# Designing a minibinder around a serine on a DUF3168 protein

A serine near the end of a helix marks the binding site on our target, a bacterial DUF3168 domain-containing protein. The starting design, a 74-residue minibinder, meets it with its second and third helices and the loop between them. All structures and binding effects described here are computed, and none is measured.

Target sequence: MVQTASGEIQAAIGNVLVPGGNLDATLTSLGITGIFDQRGVPENQPFDYITIGDTIETPNNTLGRRGYNNTVTIHIWSRQFGQKTVQAMIARLNQLFDQVHLNLATQAHVYTMYDQSMYLPQPDGLTLHAPVRYRFYTEE

Starting binder sequence: MKELIRKEMREARKMIKELEDEPEFRMWGELFLKLAKAVLKDDSDLKELAEEVFKRKAREFLELYERVKRRRNQ

Backbone model:
Amino acid sequence: MVQTASGEIQAAIGNVLVPGGNLDATLTSLGITGIFDQRGVPENQPFDYITIGDTIETPNNTLGRRGYNNTVTIHIWSRQFGQKTVQAMIARLNQLFDQVHLNLATQAHVYTMYDQSMYLPQPDGLTLHAPVRYRFYTEE
Amino acid sequence: MKELIRKEMREARKMIKELEDEPEFRMWGELFLKLAKAVLKDDSDLKELAEEVFKRKAREFLELYERVKRRRNQ
């Protein structure tokens, strides 16, 4: 069976955002109340919060090594008016992930790259959704 | 601003103790205290933005407190 990196990457993202069991202090000071899997957001979770989206993984093998590309979207859900706070949250996520080494359980982390972000007002007129996408390359 | 943050944290702790039998209020209070503590320790160039967030959240927490108090008096 071909091994995958997606679970290790998901765990590593969580460890970066919640070091030692406490949410990143900068994200907390900007109003983030919690970080969740996309399917695990508690009912009535206070805004603002972050969800970690599902991983899209593709093989990226060389002749000598099995590698994997993973794309992960980190979603910011905000009800703070204006874009300044969300822009600061995105900047913090980039500090935490863009070109930063991740410790993985079994795979070798080669790099992480910031890909893109968007600012998507939601139909409720209250929520700003900012999907922030990263690419991870790993090798067995 | 640090003195204001410390004052609001003290008031929030009193409110949380007063309404300790309200689980949702207790959750919001704990989240507010975590925010306040993070803002109090923030020495970065984001400090002013974090203080703006704090003021907004403190107002929201007080409004929640007053709503819960009114509900309990019915």
């Amino acid at each position: 069976m071909v091994q995958t990196a997606s679970g290790e990457i998901q765990a590593a993202i969580g460890n970066v955002l919640v070091p030692g069991g406490n949410l990143d202090a900068t994200l907390t000071s900007l109003g983030i109340t919690g970080i969740f899997d996309q399917r695990g957001v508690p009912e009535n979770q206070p805004f603002d919060y972050i969800t970690i989206g599902d991983t899209i993984e593709t093989p990226n093998n060389t002749l000598g090594r099995r590698g994997y590309n993973n794309t992960v979207t980190i979603h910011i859900w905000s009800r703070q008016f204006g874009q300044k706070t969300v822009q600061a949250m995105i900047a913090r996520l980039n500090q935490l992930f863009d070109q930063v080494h991740l410790n993985l359980a079994t795979q070798a982390h080669v790099y992480t790259m910031y890909d893109q972000s968007m600012y998507l007002p939601q139909p409720d007129g209250l929520t700003l959704h900012a999907p922030v996408r990263y690419r991870f390359y790993t090798e067995e | 601003m640090k003195e204001l943050i410390r004052k609001e944290m003290r008031e929030a702790r009193k409110m949380i103790k007063e309404l300790e039998d309200e689980p949702e209020f207790r959750m919001w209070g704990e989240l507010f205290l975590k925010l306040a503590k993070a803002v109090l320790k923030d020495d970065s160039d984001l400090k002013e933005l974090a203080e703006e967030v704090f003021k907004r959240k403190a107002r929201e927490f007080l409004e929640l407190y007053e709503r819960v108090k009114r509900r309990r008096n019915q």

The serine is target Ser29. Binder helix 2 also reaches target Thr33 and Pro46, while helix 3 reaches target Phe47, Gln80 and Lys84. Each step edits the template, meaning the best binder so far, so an edited residue always belongs to the binder.

## Step 1. Leu35 to Phe

Leu35, in helix 2, rests against target Ser29. What happens when it becomes an aromatic Phe?

Prediction: Computed binding goes down, and the template stays. The variant cannot be placed reliably on the target, perhaps because a rigid ring fits poorly beside the serine.

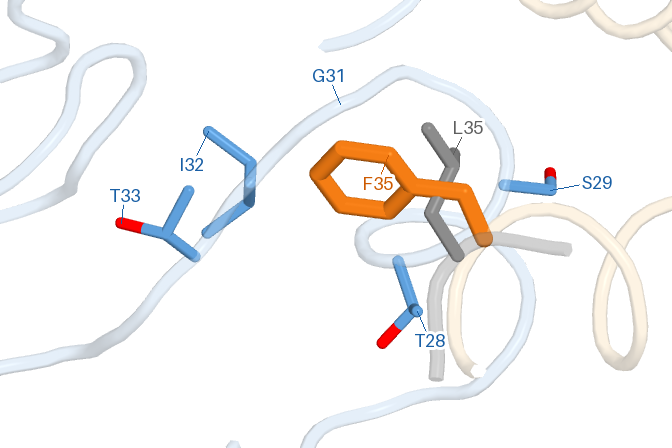
Leu35 to Phe, with the old side chain gray, the new one orange, and target residues including Ser29, Gly31 and Thr33 blue. In every panel, a dashed line is a polar contact in that particular model; a bond that most other predictions lack is treated as absent in the text.

## Step 2. Lys57 to Val

Lys57, in helix 3, hydrogen-bonds to the backbone of target Phe47. How does Val compare?

Prediction: Predicted affinity decreases sharply, so Lys57 stays. No dependable complex emerges. Val is short and has no side-chain donor, making loss of the backbone bond a likely cause.

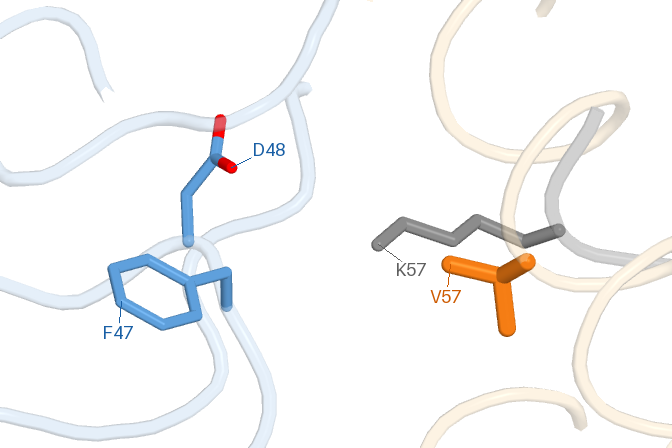
Lys57 to Val, overlaid on the template's pose beside target Phe47 and Asp48.

## Step 3. Val53 to Arg

Val53, in helix 3, lies against target Leu30 and Gln80. What does a long, positively charged Arg do here?

Prediction: The variant underperforms badly in silico and is dropped. Its position on the target is uncertain, but Arg may be too large for the space Val occupies.

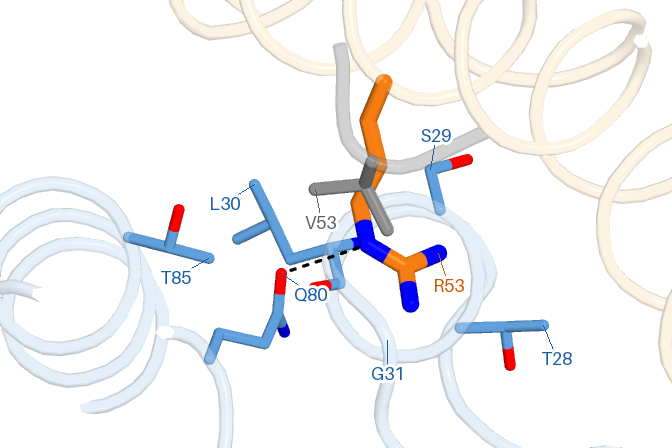
Val53 to Arg near target Leu30, Gln80 and Thr85.

## Step 4. Leu46 to Tyr

Leu46, in the binder's loop, only grazes target Thr26, Leu30 and Ala88. What follows from an edit to Tyr?

Prediction: The modelled interaction gets stronger, and Tyr46 enters the template. It settles against target Thr26, Ala88 and Ala91, while binder Leu35 loosens its contact with target Ser29. The broad ring probably covers helical surface that Leu could hardly reach.

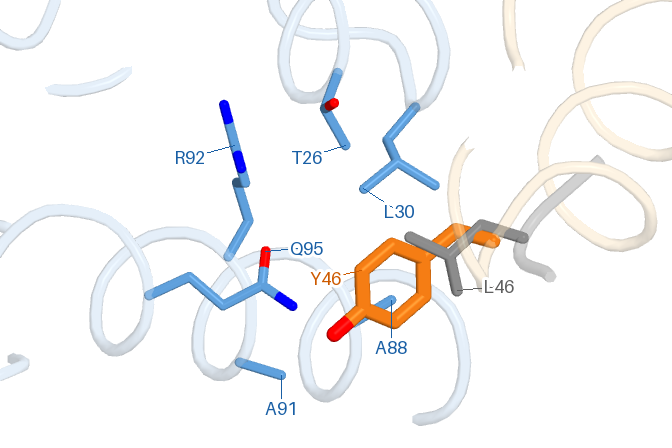
Leu46 to Tyr among target Thr26, Leu30, Ala88 and Ala91.

## Step 5. Leu35 to Gln

Leu35 now makes only glancing contact with target Thr28, Ser29 and Gly31. How does a polar Gln fare?

Prediction: Predicted affinity increases, and Gln35 is carried forward. It lies against target Ser29 and Gly31 and hydrogen-bonds to the serine's backbone. Binder Asp42 also nestles against that serine, though binder Val53 loses contact with target Leu30. Helix ends often expose unpaired backbone groups, which may explain why a flexible amide suits this spot better than Leu or Phe.

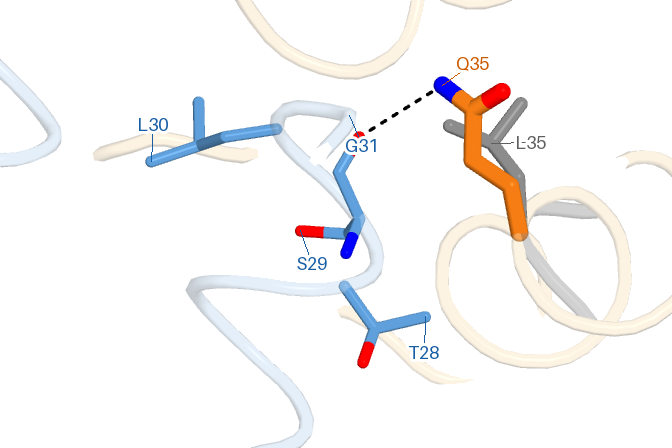
Leu35 to Gln beside target Thr28, Ser29, Leu30 and Gly31.

## Step 6. Ala38 to Val and Leu40 to Ala

In helix 2, Ala38 touches target Thr28 and Ser29, while Leu40 has no lasting contact with the target. What if they become Val and Ala, respectively?

Prediction: The predicted effect is negative, and neither edit is kept. Val38 adds contact with target Ala25, but binder Asp42 no longer fits closely against target Ser29. Val may crowd the site, or Ala40 may weaken the binder's own packing; this pair cannot separate the two.

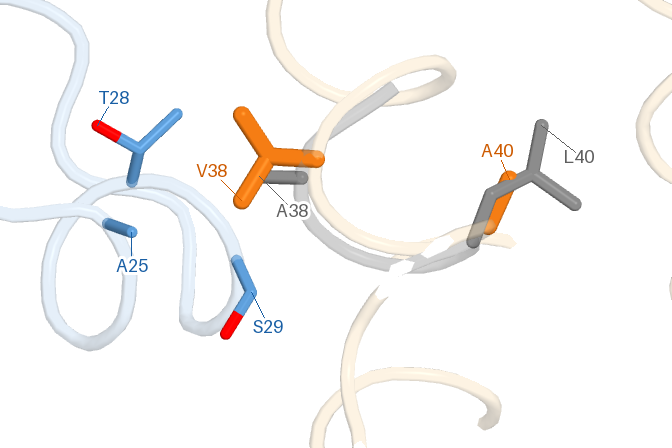
Ala38 to Val and Leu40 to Ala, with target Ala25, Thr28 and Ser29.

## Step 7. Tyr46 to Trp and Val53 to Glu

Tyr46 currently meets target Thr26 and Ala88, and Val53 meets target Gln80. What comes of a larger Trp at 46 with an acidic Glu at 53?

Prediction: Computed binding goes down, leaving the template as it is. Trp46 extends to target Ala91, Arg92 and Gln95, and Glu53 hydrogen-bonds to target Thr85, so the contacts alone do not explain the loss. Partly burying a charge could be costly, but neither edit is tested alone.

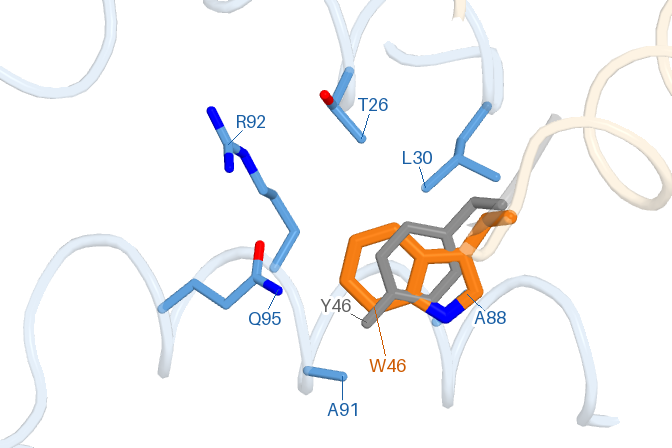
Tyr46 to Trp among target Thr26, Ala88, Ala91, Arg92 and Gln95.

## Step 8. Asp42 to Leu

Asp42, in the loop, sits against target Ser29 and hydrogen-bonds to it. What is the effect of a nonpolar Leu?

Prediction: Predicted affinity is about the same, and Asp42 remains. Leu42 only brushes target Thr26 and Ser29. However, binder Tyr46 now touches target Arg92 and hydrogen-bonds to its backbone and to target Gln95, which may offset the lost bond.

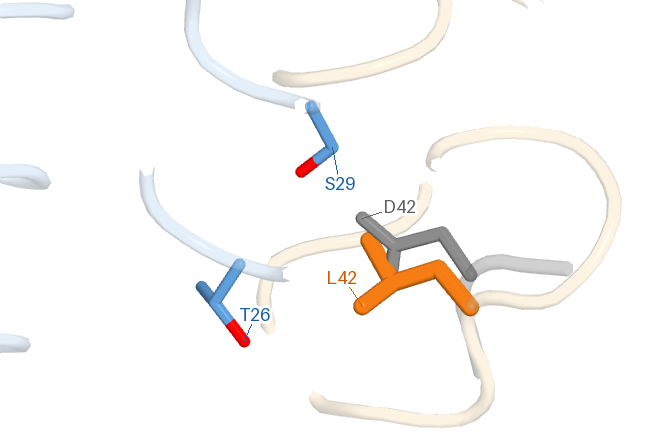
Asp42 to Leu beside target Thr26 and Ser29.

## Step 9. Met27 to Leu and Asp45 to Glu

Met27, in helix 2, leans on target Pro46, while Asp45, in the loop, has no regular partner on the target. How do two conservative edits, to Leu and Glu respectively, play out?

Prediction: The pair outperforms the template in silico, and both edits are adopted. Leu27 keeps the proline contact, Glu45 lightly touches target Gln95, and binder Val53 regains target Leu30. Leu may fit the proline ring more firmly, or Glu's extra reach may help, but neither can be credited alone.

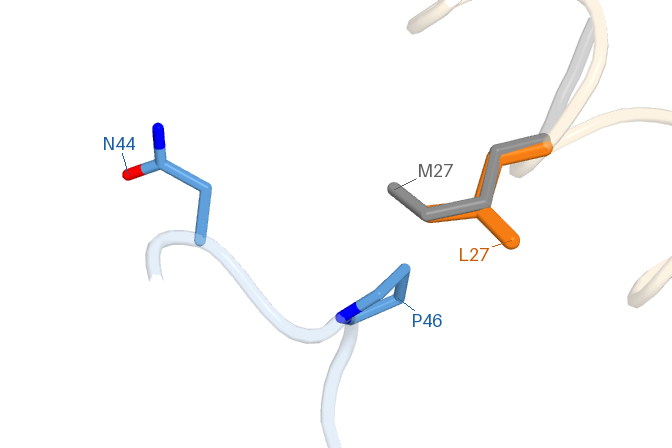
Met27 to Leu beside target Asn44 and Pro46.

## Step 10. Ala38 to Val and Ala50 to Glu

Ala38 adjoins target Thr28 and Ser29, and Ala50 meets the same serine from helix 3. What happens with Val at 38 and Glu at 50?

Prediction: The modelled interaction gets much weaker, and both alanines stay. No reliable binding arrangement is found. Val38 accompanies a smaller loss in step 6, which casts suspicion on placing a large, charged Glu where only a methyl group sits, although that edit is not isolated.

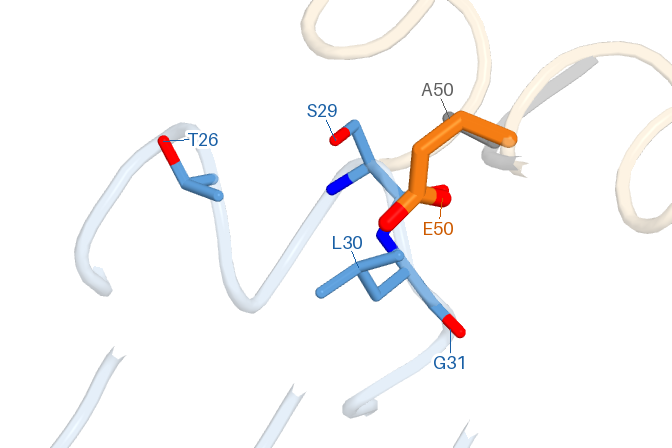
Ala50 to Glu, superimposed on the template's pose near target Thr26, Ser29 and Leu30.

## Step 11. Leu49 to Phe and Val53 to Tyr

In helix 3, Leu49 contacts target Leu30, Lys84 and Thr85, and Val53 contacts target Leu30 and Gln80. How does this face respond to two rings, Phe49 and Tyr53?

Prediction: Computed binding goes down steeply, and the pair is discarded. The binder's placement becomes uncertain. Rings one helical turn apart may overfill the space around target Leu30.

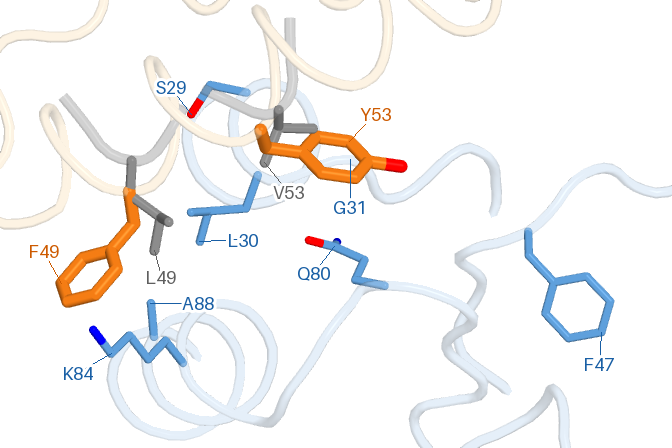
Leu49 to Phe and Val53 to Tyr near target Leu30, Gln80 and Lys84.

## Step 12. Val53 to Tyr

With Leu49 left in place, what does Tyr alone do at Val53's site against target Leu30 and Gln80?

Prediction: The predicted effect is strongly negative, so Val53 stays. Tyr53 keeps both contacts, adds target Gly31 and hydrogen-bonds to target Asp48. Yet binder Glu52 loses its salt bridge to target Lys84, and binder Arg56 its hydrogen bond to target Gln80. The ring plausibly displaces helix 3. This edit could account for step 11 by itself, leaving the effect of Phe49 unknown.

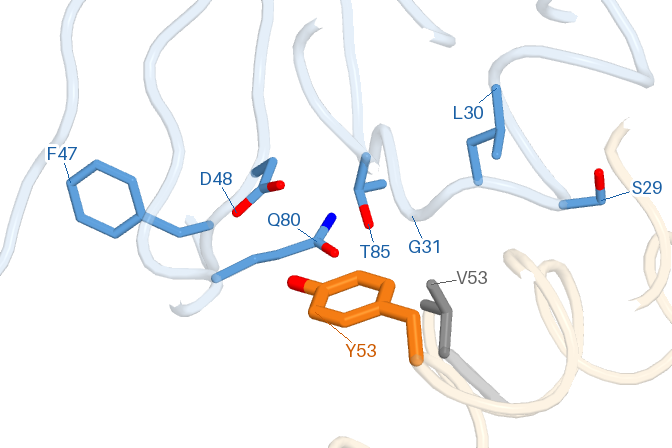
Val53 to Tyr among target Leu30, Gly31, Asp48 and Gln80.

## Step 13. Lys34 to Arg

Lys34, in helix 2, skims target Thr28. What results from exchanging it for Arg?

Prediction: Computed binding holds roughly level, and the template keeps Lys34. Arg34 makes only faint contact with target Thr28 and Thr33. Preserving the charge at a peripheral position probably changes little.

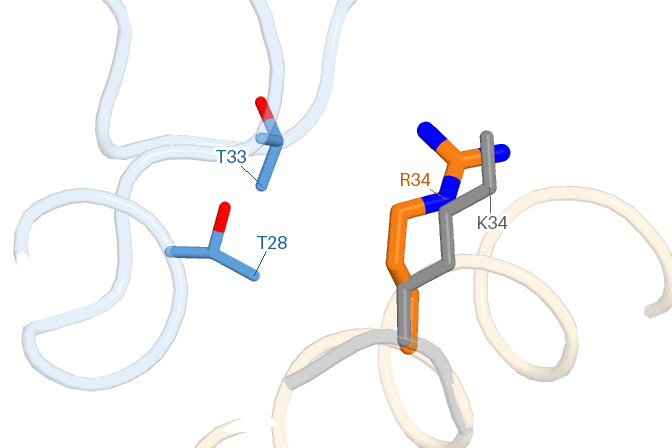
Lys34 to Arg beside target Thr28 and Thr33.

## Step 14. Arg56 to Asn

Arg56, in helix 3, hydrogen-bonds to target Gln80. How does a shorter, neutral Asn perform?

Prediction: The variant roughly matches the template in silico and is not adopted. Asn56 has no stable contact with the target, and binder Val53 slips away from target Leu30. The bond to target Gln80 therefore seems dispensable, and its loss alone is unlikely to explain step 12.

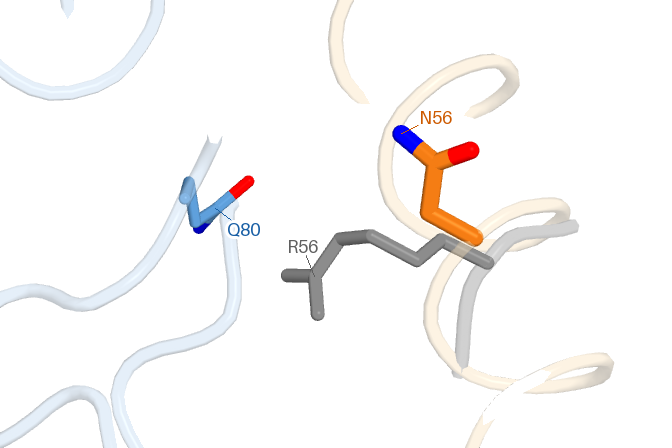
Arg56 to Asn, shown with target Gln80.

## Step 15. Tyr46 to Ile

Tyr46 spans target Thr26 and Ala88. What happens when a branched, aliphatic Ile takes its place?

Prediction: Predicted affinity decreases, and Tyr46 is retained. Ile46 touches target Thr26 and Leu30 but gives up Ala88. Binder Asp42 sits less snugly against target Ser29, and the salt bridge from binder Glu52 to target Lys84 disappears. Like Leu, Ile appears too short to bridge the two target helices well.

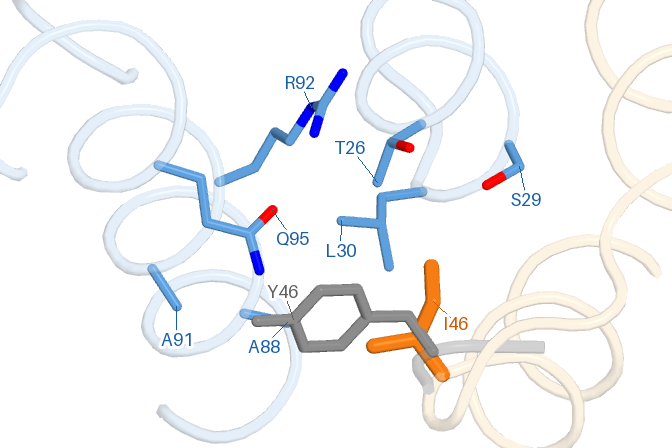
Tyr46 to Ile among target Thr26, Leu30 and Ala88.

## Step 16. Asp42 to Asn and Ala50 to Glu

Asp42 and Ala50 both touch target Ser29, and Asp42 also hydrogen-bonds to it. What do a neutral Asn42 and an acidic Glu50 do together?

Prediction: The modelled interaction gets far weaker, and both edits are dropped. There is no trustworthy complex to inspect. Since position 42 tolerates Leu and both Glu50 variants lose heavily, Glu50 is the likelier cause.

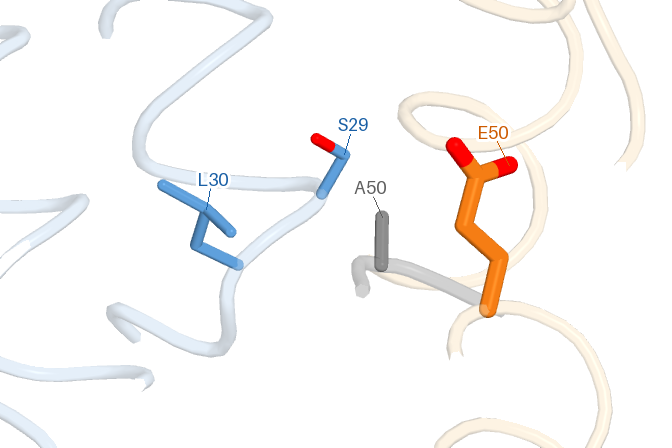
Ala50 to Glu, laid over the template's pose beside target Ser29 and Leu30.

## Step 17. Leu31 to Trp

Leu31, in helix 2, rests on target Thr33 and Pro46. How does the much larger Trp compare?

Prediction: Trp31 underperforms in silico, so Leu31 stays. It touches the same target residues, and the contacts offer no clear explanation. Its extra bulk may simply be awkward to accommodate.

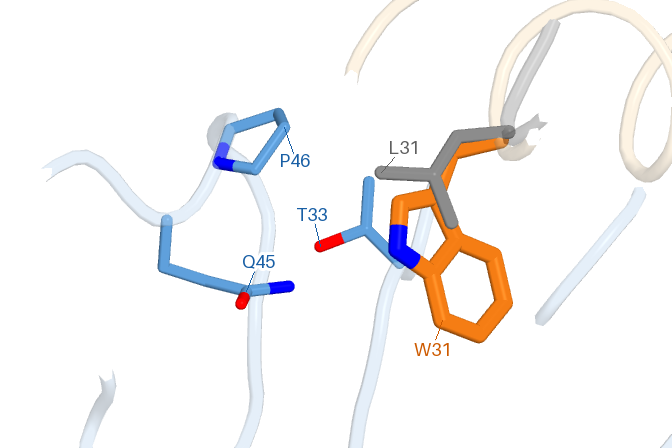
Leu31 to Trp near target Thr33, Gln45 and Pro46.

## Step 18. Val39 to Tyr and Leu49 to Asp

Val39, in helix 2, borders target Ser29, while Leu49 lies against target Leu30, Lys84 and Thr85. What follows from Tyr at 39 and Asp at 49?

Prediction: Predicted affinity decreases greatly, and the template is unchanged. The variant finds no convincing placement. Asp49 would put a charge against the nonpolar target Leu30, and Tyr39 could crowd the serine; either or both may be responsible.

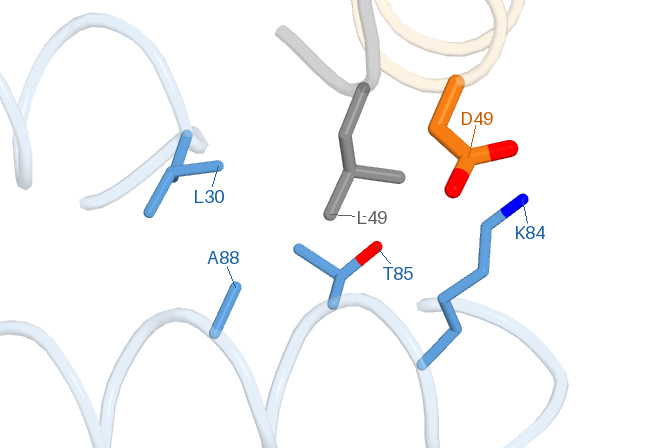
Leu49 to Asp, overlaid on the template's pose among target Leu30, Lys84, Thr85 and Ala88.

## The final design

The best design is the template from step 9, which carries Met27 to Leu, Leu35 to Gln, Asp45 to Glu and Leu46 to Tyr. It far outperforms the starting design in silico, and its interface is modelled with confidence, though whether it really binds is unknown.

Final binder sequence: MKELIRKEMREARKMIKELEDEPEFRLWGELFLKQAKAVLKDDSEYKELAEEVFKRKAREFLELYERVKRRRNQ

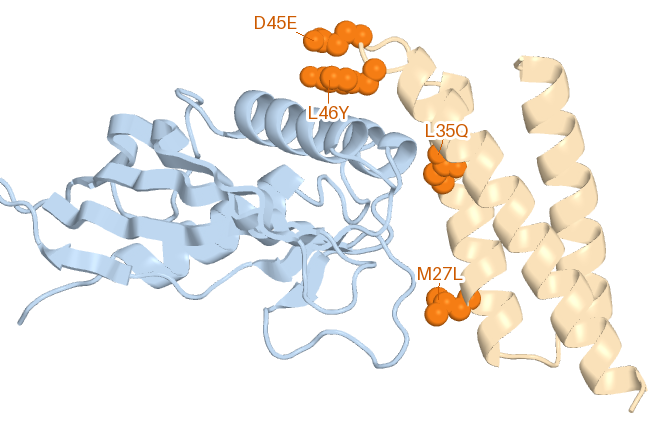
The whole final complex, with the target pale blue, the binder pale orange and side chains that differ from the start as orange spheres.

## What this target wants from a binder

Around target Ser29, the predictions favor compact binder side chains at Ala38, Val39 and Ala50, although the evidence against larger ones comes from paired edits. At binder position 35, they favor a flexible, polar Gln that can bond to the serine's backbone.

On the binder's loop, they favor Tyr46, whose ring spans target Thr26 and Ala88, over Leu or Ile. Binder Leu27, Trp28 and Leu31 provide nonpolar cover for target Pro46. Along helix 3, the favored design sets aliphatic Leu49 and Val53 against target Leu30, pairs Glu52 with target Lys84, and uses the long donor Lys57 to reach the backbone of target Phe47. Binder positions 34, 42 and 56 each tolerate the one edit tested alone there.

The predictions argue against Phe at binder position 35, Trp at 31, Val at 57 and bulky Arg or Tyr at 53, and less certainly against acids at 49 or 50. Extra contacts do not guarantee higher predicted affinity, so judge each new side chain also by what its neighbors lose.